User: What surface of the target, UniProt Q8LAR0, does this 92-residue minibinder cover?

Target: FNDGLLPNGDFELGPRHSDMKGTQVINITAIPNWELSGFVEYIPSGHKQGDMILVVPKGAFAVRLGNEASIKQKISVKKGSYYSITFSAARTCAQDERLNVSVAPHHAVMPIQTVYSSSGWDLYSWAFKAQSDYADIVIHNPGVEEDPACGPLIDGVAMRALFPPRPTNKNILKNGGFEEGPWVLPNISSGVLIPPNSIDDHSPLPGWMVESLKAVKYIDSDHFSVPQGRRAVELVAGKESAVAQVVRTIPGKTYVLSFSVGDASNACAGSMIVEAFAGKDTIKVPYESKGKGGFKRSSLRFVAVSSRTRVMFYSTFYAMRNDDFSSLCGPVIDDVKLLSARRP

Starting binder: SKVTIRIEITVPDPETAEKIAEELKEFIEWLAELLGLEVTIRVEVRGDTVIVTIKIKGDPEEVEYLVKLLEMWLERLAKKLGGRVTVKVERE

Predicted starting complex, target first:
Amino acid sequence: FNDGLLPNGDFELGPRHSDMKGTQVINITAIPNWELSGFVEYIPSGHKQGDMILVVPKGAFAVRLGNEASIKQKISVKKGSYYSITFSAARTCAQDERLNVSVAPHHAVMPIQTVYSSSGWDLYSWAFKAQSDYADIVIHNPGVEEDPACGPLIDGVAMRALFPPRPTNKNILKNGGFEEGPWVLPNISSGVLIPPNSIDDHSPLPGWMVESLKAVKYIDSDHFSVPQGRRAVELVAGKESAVAQVVRTIPGKTYVLSFSVGDASNACAGSMIVEAFAGKDTIKVPYESKGKGGFKRSSLRFVAVSSRTRVMFYSTFYAMRNDDFSSLCGPVIDDVKLLSARRP
Amino acid sequence: SKVTIRIEITVPDPETAEKIAEELKEFIEWLAELLGLEVTIRVEVRGDTVIVTIKIKGDPEEVEYLVKLLEMWLERLAKKLGGRVTVKVERE
């Protein structure tokens, strides 16, 4: 498997007219490379459905998953390797919409929310460990509504091989630069949501867990301001936004946790505070954001009390972007290092 | 509103030309039905070349929308095949 869009992952190869009734796809194999079930529609961008205009953020077409609908594709993978799946999704109905993403026996239920972008479309990510030489990737709407067509739109299904990050001789924290993470689709500037409750083995952000109730956002330097390298994390989950990693430490030894705090140049202005933790030790780092990029460096010196130290970054910043007044935003963290230090 | 579109597509071989002609005709008919447009489609396959003439009649906004989707479809086809695609749009 090569990283990027799955075969026909952008749905630009559509069904024949004879396999459709209106926008409804009748033949379960009509969309090339995909196997369908349930109520599935093939939607051109700008299509009117009642009073609603369905807009596709990339390309000309998307798939809508109505009642109990699913799309499936079989992909060759390397047994024992880790992969992330990224896809765009948007709600089309007023109630709770969600998607179940699975590669058996693993799955995740992802609520499709409207608080992360003004377009209604967000990039979602999930990760799995390959149990065989192939993966049956299934995206499923478990919902059942009176209108059988009601359900999320999906586009831009991509996959990326993930490599477990390794500590270096000096930096014992894994993936501190966030350079290993989900596929970032070119020409989409919304960032990629990293879901809560991830673990290292199944996290699209290797080494890190999202410990907030809602997702955080993985951002790239082509579309955002990042402090270092090409990737960073924006703590956007509103009331509580947190990422954490447990690292091996030596009790009694002194360490320095250093990191950058900034803004993504996405009009996220305000008085931000990022709290960094190493075990029970903590520092609060204020950052006055103008929403136009920039960062500052901070550090926390501590003595480890355990062989395992939990490092966490936490924000309660709750604001909408000043340019759309509808998208949650927050501080950016990047360039996280945990180094041993000599005794003072 | 009334628009005439002539499309010429050159492909690697005649079997591909026949398949593309059928797919393109079905695609246009599907879009026209969805958008409430009247279309008349003439498809001519000459060896490795597909010639499609489309007369489209209906609401001007929906005609422009169909033309945009058709152009996107043709651009993707050209990238997939590496072939040459010529799109001509004429308005009456």

Model: The site is mostly loops, with short stretches of helix and strand, spanning target N8 to T23, Y42 to K48 and K58 to F61. The starting binder has no reliable placement. All structures and binding effects here are predictions, and none of these binders has been made or assayed.

User: What does T40E+R42E+R76D+T86E+K88E do?

Model: Binder R76 is in helix 2 and the others are in strands 2 and 4, all without assignable contacts. The mutant ranks far higher and becomes the reference, the design that further edits build on. The glutamates make no consistent contact, and D76 lies near the like charges of target D10 and E12. These contacts don't explain the gain, though overall charge may matter.

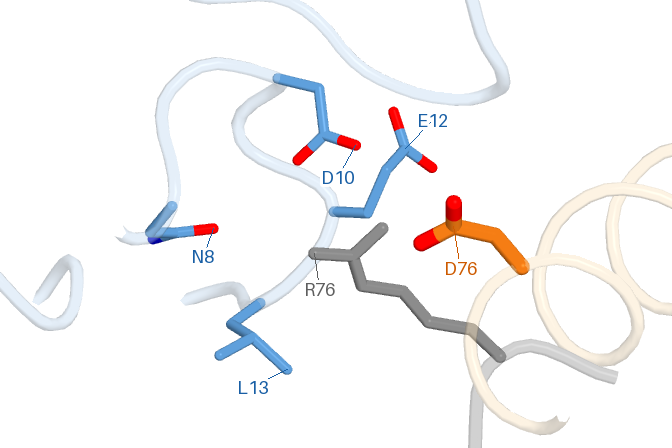
R76D near target N8, D10, E12 and L13, with the old side chain gray, the new one orange and target residues blue. The close-ups each come from a single predicted structure, whose polar contacts are dashed; the text counts only contacts that most of the models share.

User: And L34M+D76E?

Model: L34, in helix 1, rests against target G22, T23, P44 and H47, while D76 neighbors the two acids. Predicted binding is far weaker, with no dependable pose. That patch may need leucine's branched shape, but neither edit is isolated.

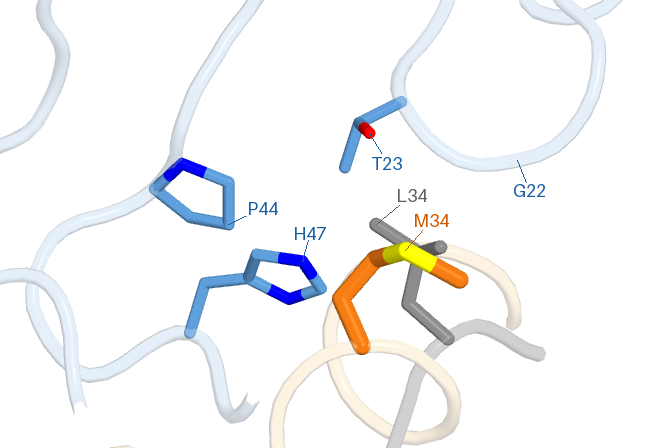
L34M beside target G22, T23, P44 and H47.

User: How about E33Q+D76E?

Model: E33, in helix 1, touches and hydrogen-bonds to target H17, and D76 is as before. The score is essentially unchanged, so the reference stays. Q33 keeps the hydrogen bond. E76 remains near target D10 but reaches G59 and forms a salt bridge with K58, while binder K80 meets target E12. Added contacts need not bring a net gain.

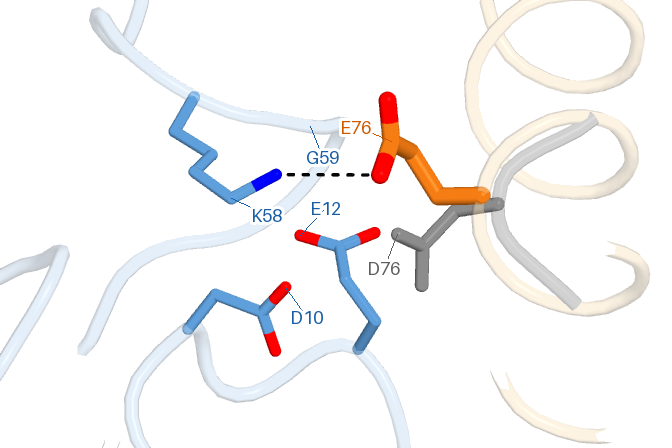
D76E with target D10, E12, K58 and G59.

User: What about E29Y+D76E?

Model: E29, in helix 1, has no regular partner, and D76 faces the target acids. This mutant probably ranks lower and is set aside. Y29 only grazes target H17, E76 stays near target D10, and binder W73 loses target E12. The tyrosine may bury too little surface to compensate.

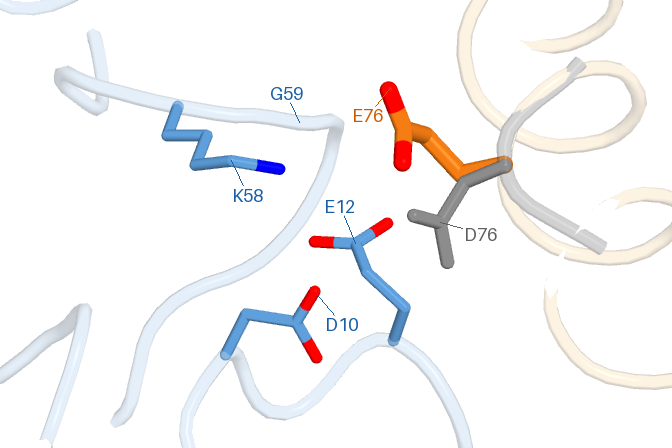
D76E among target D10, E12, K58 and G59.

User: And I20M+D76E?

Model: I20, in helix 1, makes no lasting target contact, and D76 again sits by the acids. Predicted binding is stronger, and both edits enter the reference. M20 stays off the target and E76 is near target D10, but binder M72 and K80 gain target G59 and E12, respectively. Helix 2 may sit a little better.

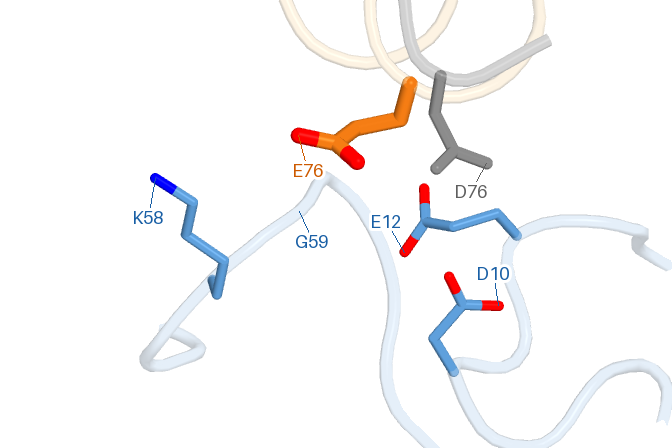
D76E alongside target D10, E12, K58 and G59.

User: What happens with M20I+L69M?

Model: M20 has no target partner, while L69, in helix 2, lies against target P44 and A60. The result is far inferior by the score and is dropped. M69 adds target S45 and F61, but binder E26, F27 and L31 lose their packing against target H17, Y42 and F61, respectively. The longer side chain may displace helix 1.

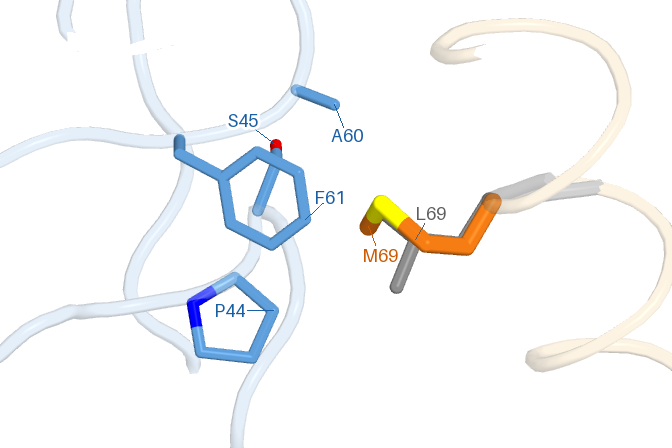
L69M with target P44, S45, A60 and F61.

User: And with M20I+L34Y?

Model: M20 is off the interface, and L34 contacts target G22, T23, P44 and H47. This ranks far lower, leaving the reference in place. Y34 loses target G22 and hydrogen-bonds to Q49. Binder L35, E62 and Y65 gain contacts with target H47, although Y65 loses its bond to that residue's backbone. Binder E26 and W30 stop packing against target R16 and P44, so the ring may be too bulky here.

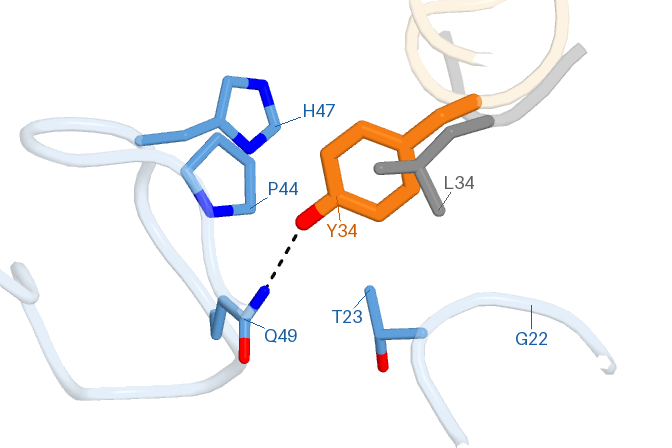
L34Y with target G22, T23, P44, H47 and Q49.

User: What does M20I+E29D give?

Model: M20 lacks a partner, and E29 now brushes target H17. The mutant ranks higher and takes over as the reference. I20 also lacks a partner and D29 likewise brushes that histidine, so the contacts offer no explanation.

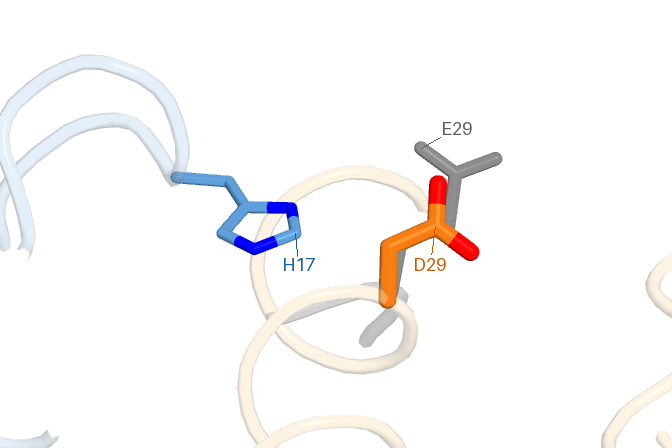
E29D beside target H17.

User: How about D29E+K68E?

Model: D29 just reaches target H17, and K68, in helix 2, has no stable target contact. Predicted binding is weaker, so neither edit is kept. The new residues engage the target no differently, but binder E33 stops packing against target H17, which may contribute.

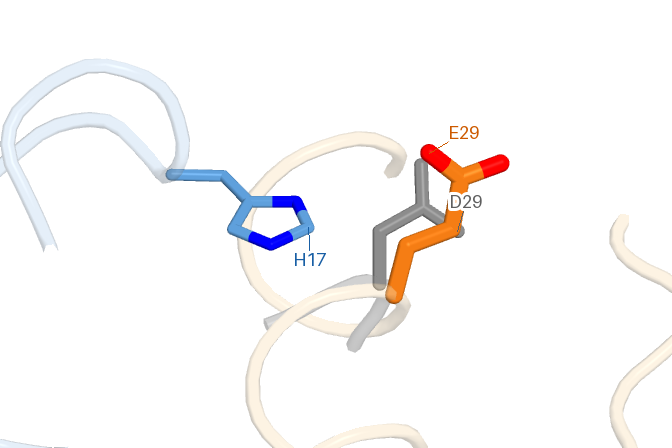
D29E next to target H17.

User: And D29E+K79E?

Model: D29 is as before, while K79, in helix 2, is near the like charge of target K58. By the score this is inferior, and the reference holds. E29 skims target H17 and E79 finds no partner. Binder E26 loses its bond to the target H17 backbone, and binder L31 leaves target P44, perhaps outweighing any relief from repulsion.

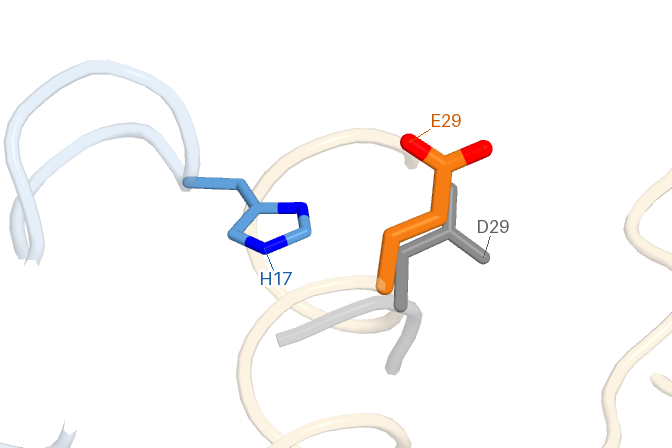
D29E with target H17.

User: What does F27M do alone?

Model: F27, in helix 1, sits against target Y42 and F61. Predicted binding is stronger, and M27 joins the reference. It keeps both aromatic partners and adds target G14. Binder E22 gains a salt bridge to target R16 and binder E23 bonds to the target G14 backbone, though binder K80 loses its packing against target E12. Flexible methionine may let helix 1 settle against the loop more easily than a rigid ring does.

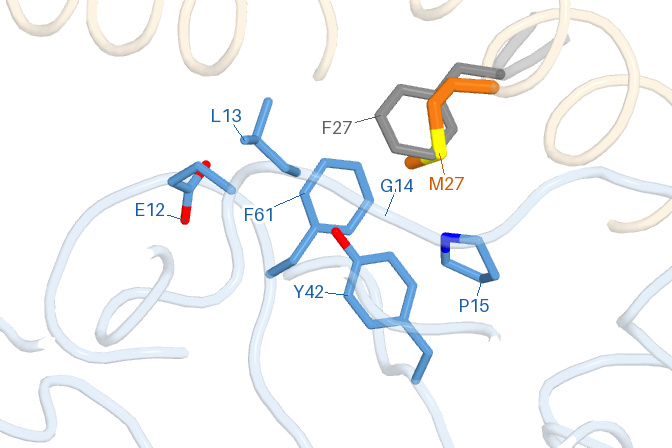
F27M with target E12, L13, G14, P15, Y42 and F61.

User: And M27F+D29E+M72W?

Model: M27 touches target G14, Y42 and F61, D29 now rests on target H17, and M72, in helix 2, covers target G59 and A60. The combination ranks far lower and is discarded. W72 keeps the same partners, F27 loses target G14, and E29 hardly reaches the histidine. Binder E23 loses its backbone bond, and binder W30 loses target T23. Restoring phenylalanine plausibly contributes, though tryptophan's bulk could too.

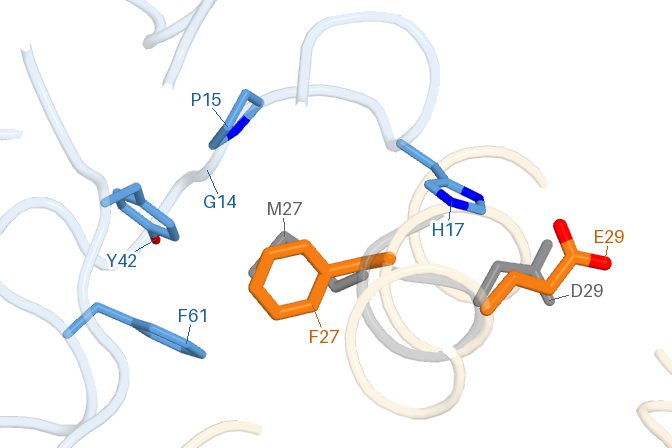
M27F+D29E with target G14, P15, H17, Y42 and F61.

User: What about I9F+E23Q+D29E?

Model: I9, in strand 1, has no persistent target contact. E23, in helix 1, bonds to the target G14 backbone, and D29 rests on target H17. The mutant is slightly superior by the score and becomes the reference. F9 stays off the target, E29 keeps the histidine, and Q23 keeps the bond while adding target L13. Binder E26 loses its salt bridge to target R16. A neutral amide may suit this acidic loop, but its share is uncertain.

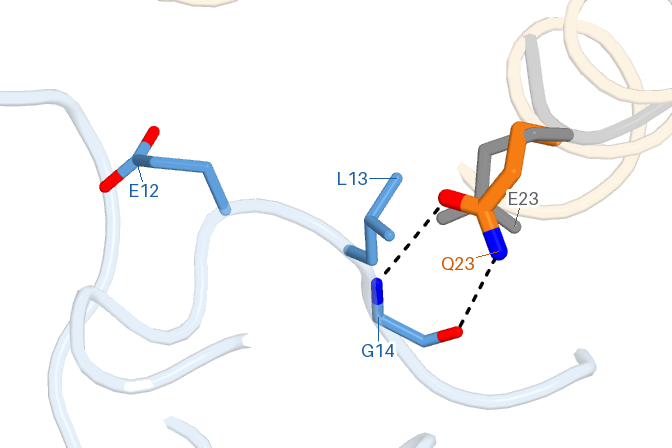
E23Q with target E12, L13 and G14.

User: How does W30S+L34S+E76S fare?

Model: W30, in helix 1, contacts target H17, M20, T23, Y42 and P44 and hydrogen-bonds to the G22 backbone. L34 covers the adjoining patch, and E76 pairs with target K58 and touches G59. Predicted binding is far weaker, so the reference stands. No reliable pose remains, probably because serines are too small to replace so much buried surface.

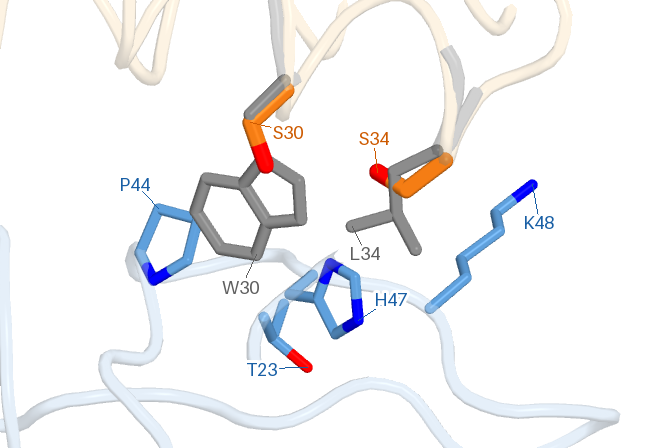
W30S+L34S with target T23, P44, H47 and K48, the old binder overlaid on the new pose.

User: And E26H+W30N?

Model: E26, in helix 1, leans on target R16 and bonds to the H17 backbone, while W30 makes the broad contacts just described. This mutant ranks far lower and is not kept. It too cannot be placed with confidence. Losing tryptophan is the shared suspect, although neither mutant changes it alone.

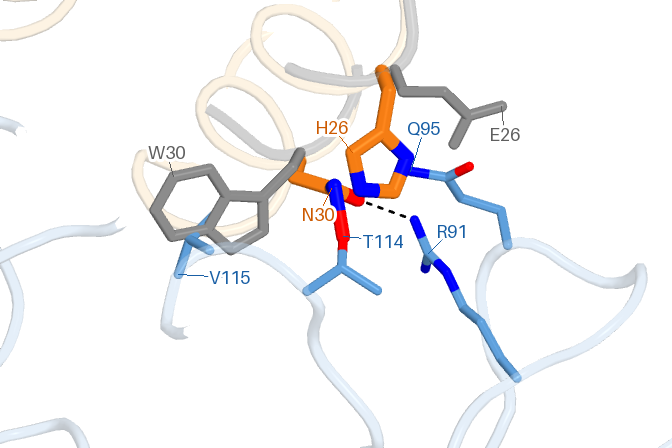
E26H+W30N with target R91, Q95, T114 and V115, the old binder overlaid on the new pose.

User: What about F9I+M27F?

Model: F9 has no target partner, and M27 meets target G14, Y42 and F61. The pair is far inferior by the score, and the reference is retained. F27 reaches the same residues, but binder Q23 loses both target L13 and the G14 backbone bond. This suggests that the ring hinders its neighbor's approach to the loop.

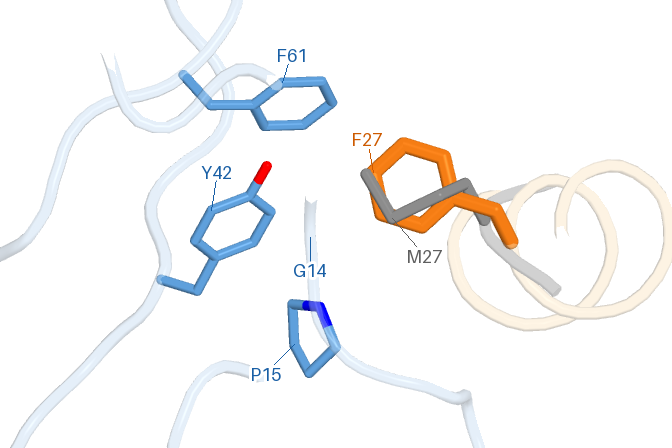
M27F with target G14, P15, Y42 and F61.

User: And F9I+Q23E?

Model: F9 is off the interface, while Q23 touches target L13 and bonds to the G14 backbone. Predicted binding is slightly weaker, so the reference stays. I9 has no partner, and E23 keeps the bond but loses the leucine contact, a possible cause. Since this mutant also carries F9I, the previous large drop probably comes mainly from M27F.

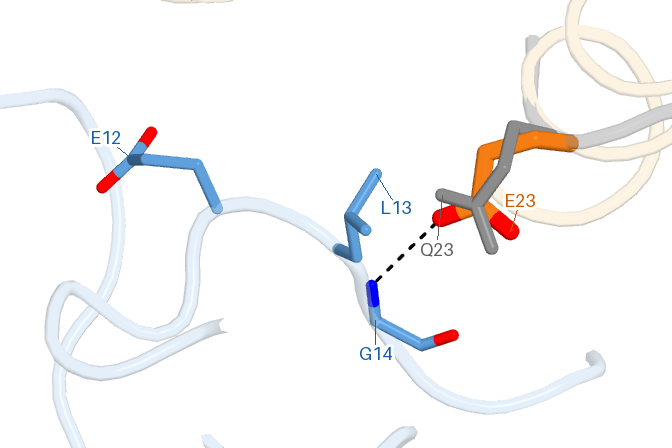
Q23E with target E12, L13 and G14.

User: Which design is best overall?

Model: The one carrying I9F+E23Q+F27M+T40E+R42E+R76E+T86E+K88E. It ranks far higher than the start and has a confidently predicted interface.

Final binder: SKVTIRIEFTVPDPETAEKIAEQLKEMIEWLAELLGLEVEIEVEVRGDTVIVTIKIKGDPEEVEYLVKLLEMWLEELAKKLGGRVEVEVERE

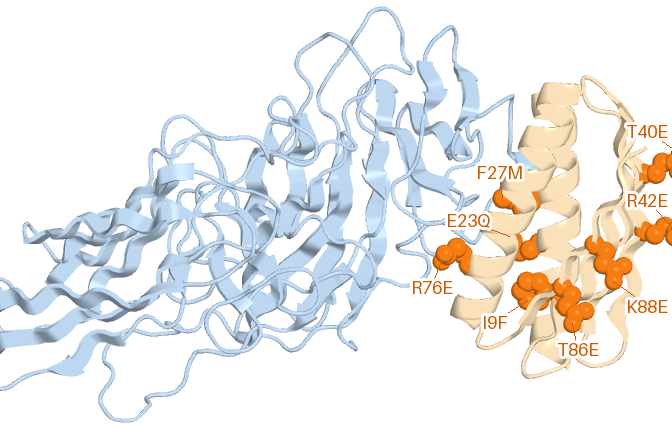
The final complex, with the target pale blue, the binder pale orange and side chains that differ from the start as orange spheres.

User: What does this target want from a binder?

Model: The predictions favor a closely fitted hydrophobic face on two helices. On helix 1, that means flexible M27 against target G14, Y42 and F61, large aromatic W30 reaching from target H17 to P44, and leucines at 31 and 34 around target P44. Helix 2 supplies Y65 against target S45 and G46, with L69, M72 and W73 along target G59 to F61.

Around that face they favor complementary polar groups. Binder E22, E76 and K80 form salt bridges with target R16, K58 and D10, respectively. Binder Q23 hydrogen-bonds to the target G14 backbone, and binder E26 and E33 to target H17. The acidic strand edits are favored only as part of a group.

The predictions argue against phenylalanine at 27 and, on evidence from combined edits, against shrinking W30, replacing L34 or L69, or enlarging M72. They disfavor gaining contacts at one position at the cost of helix 1's fit.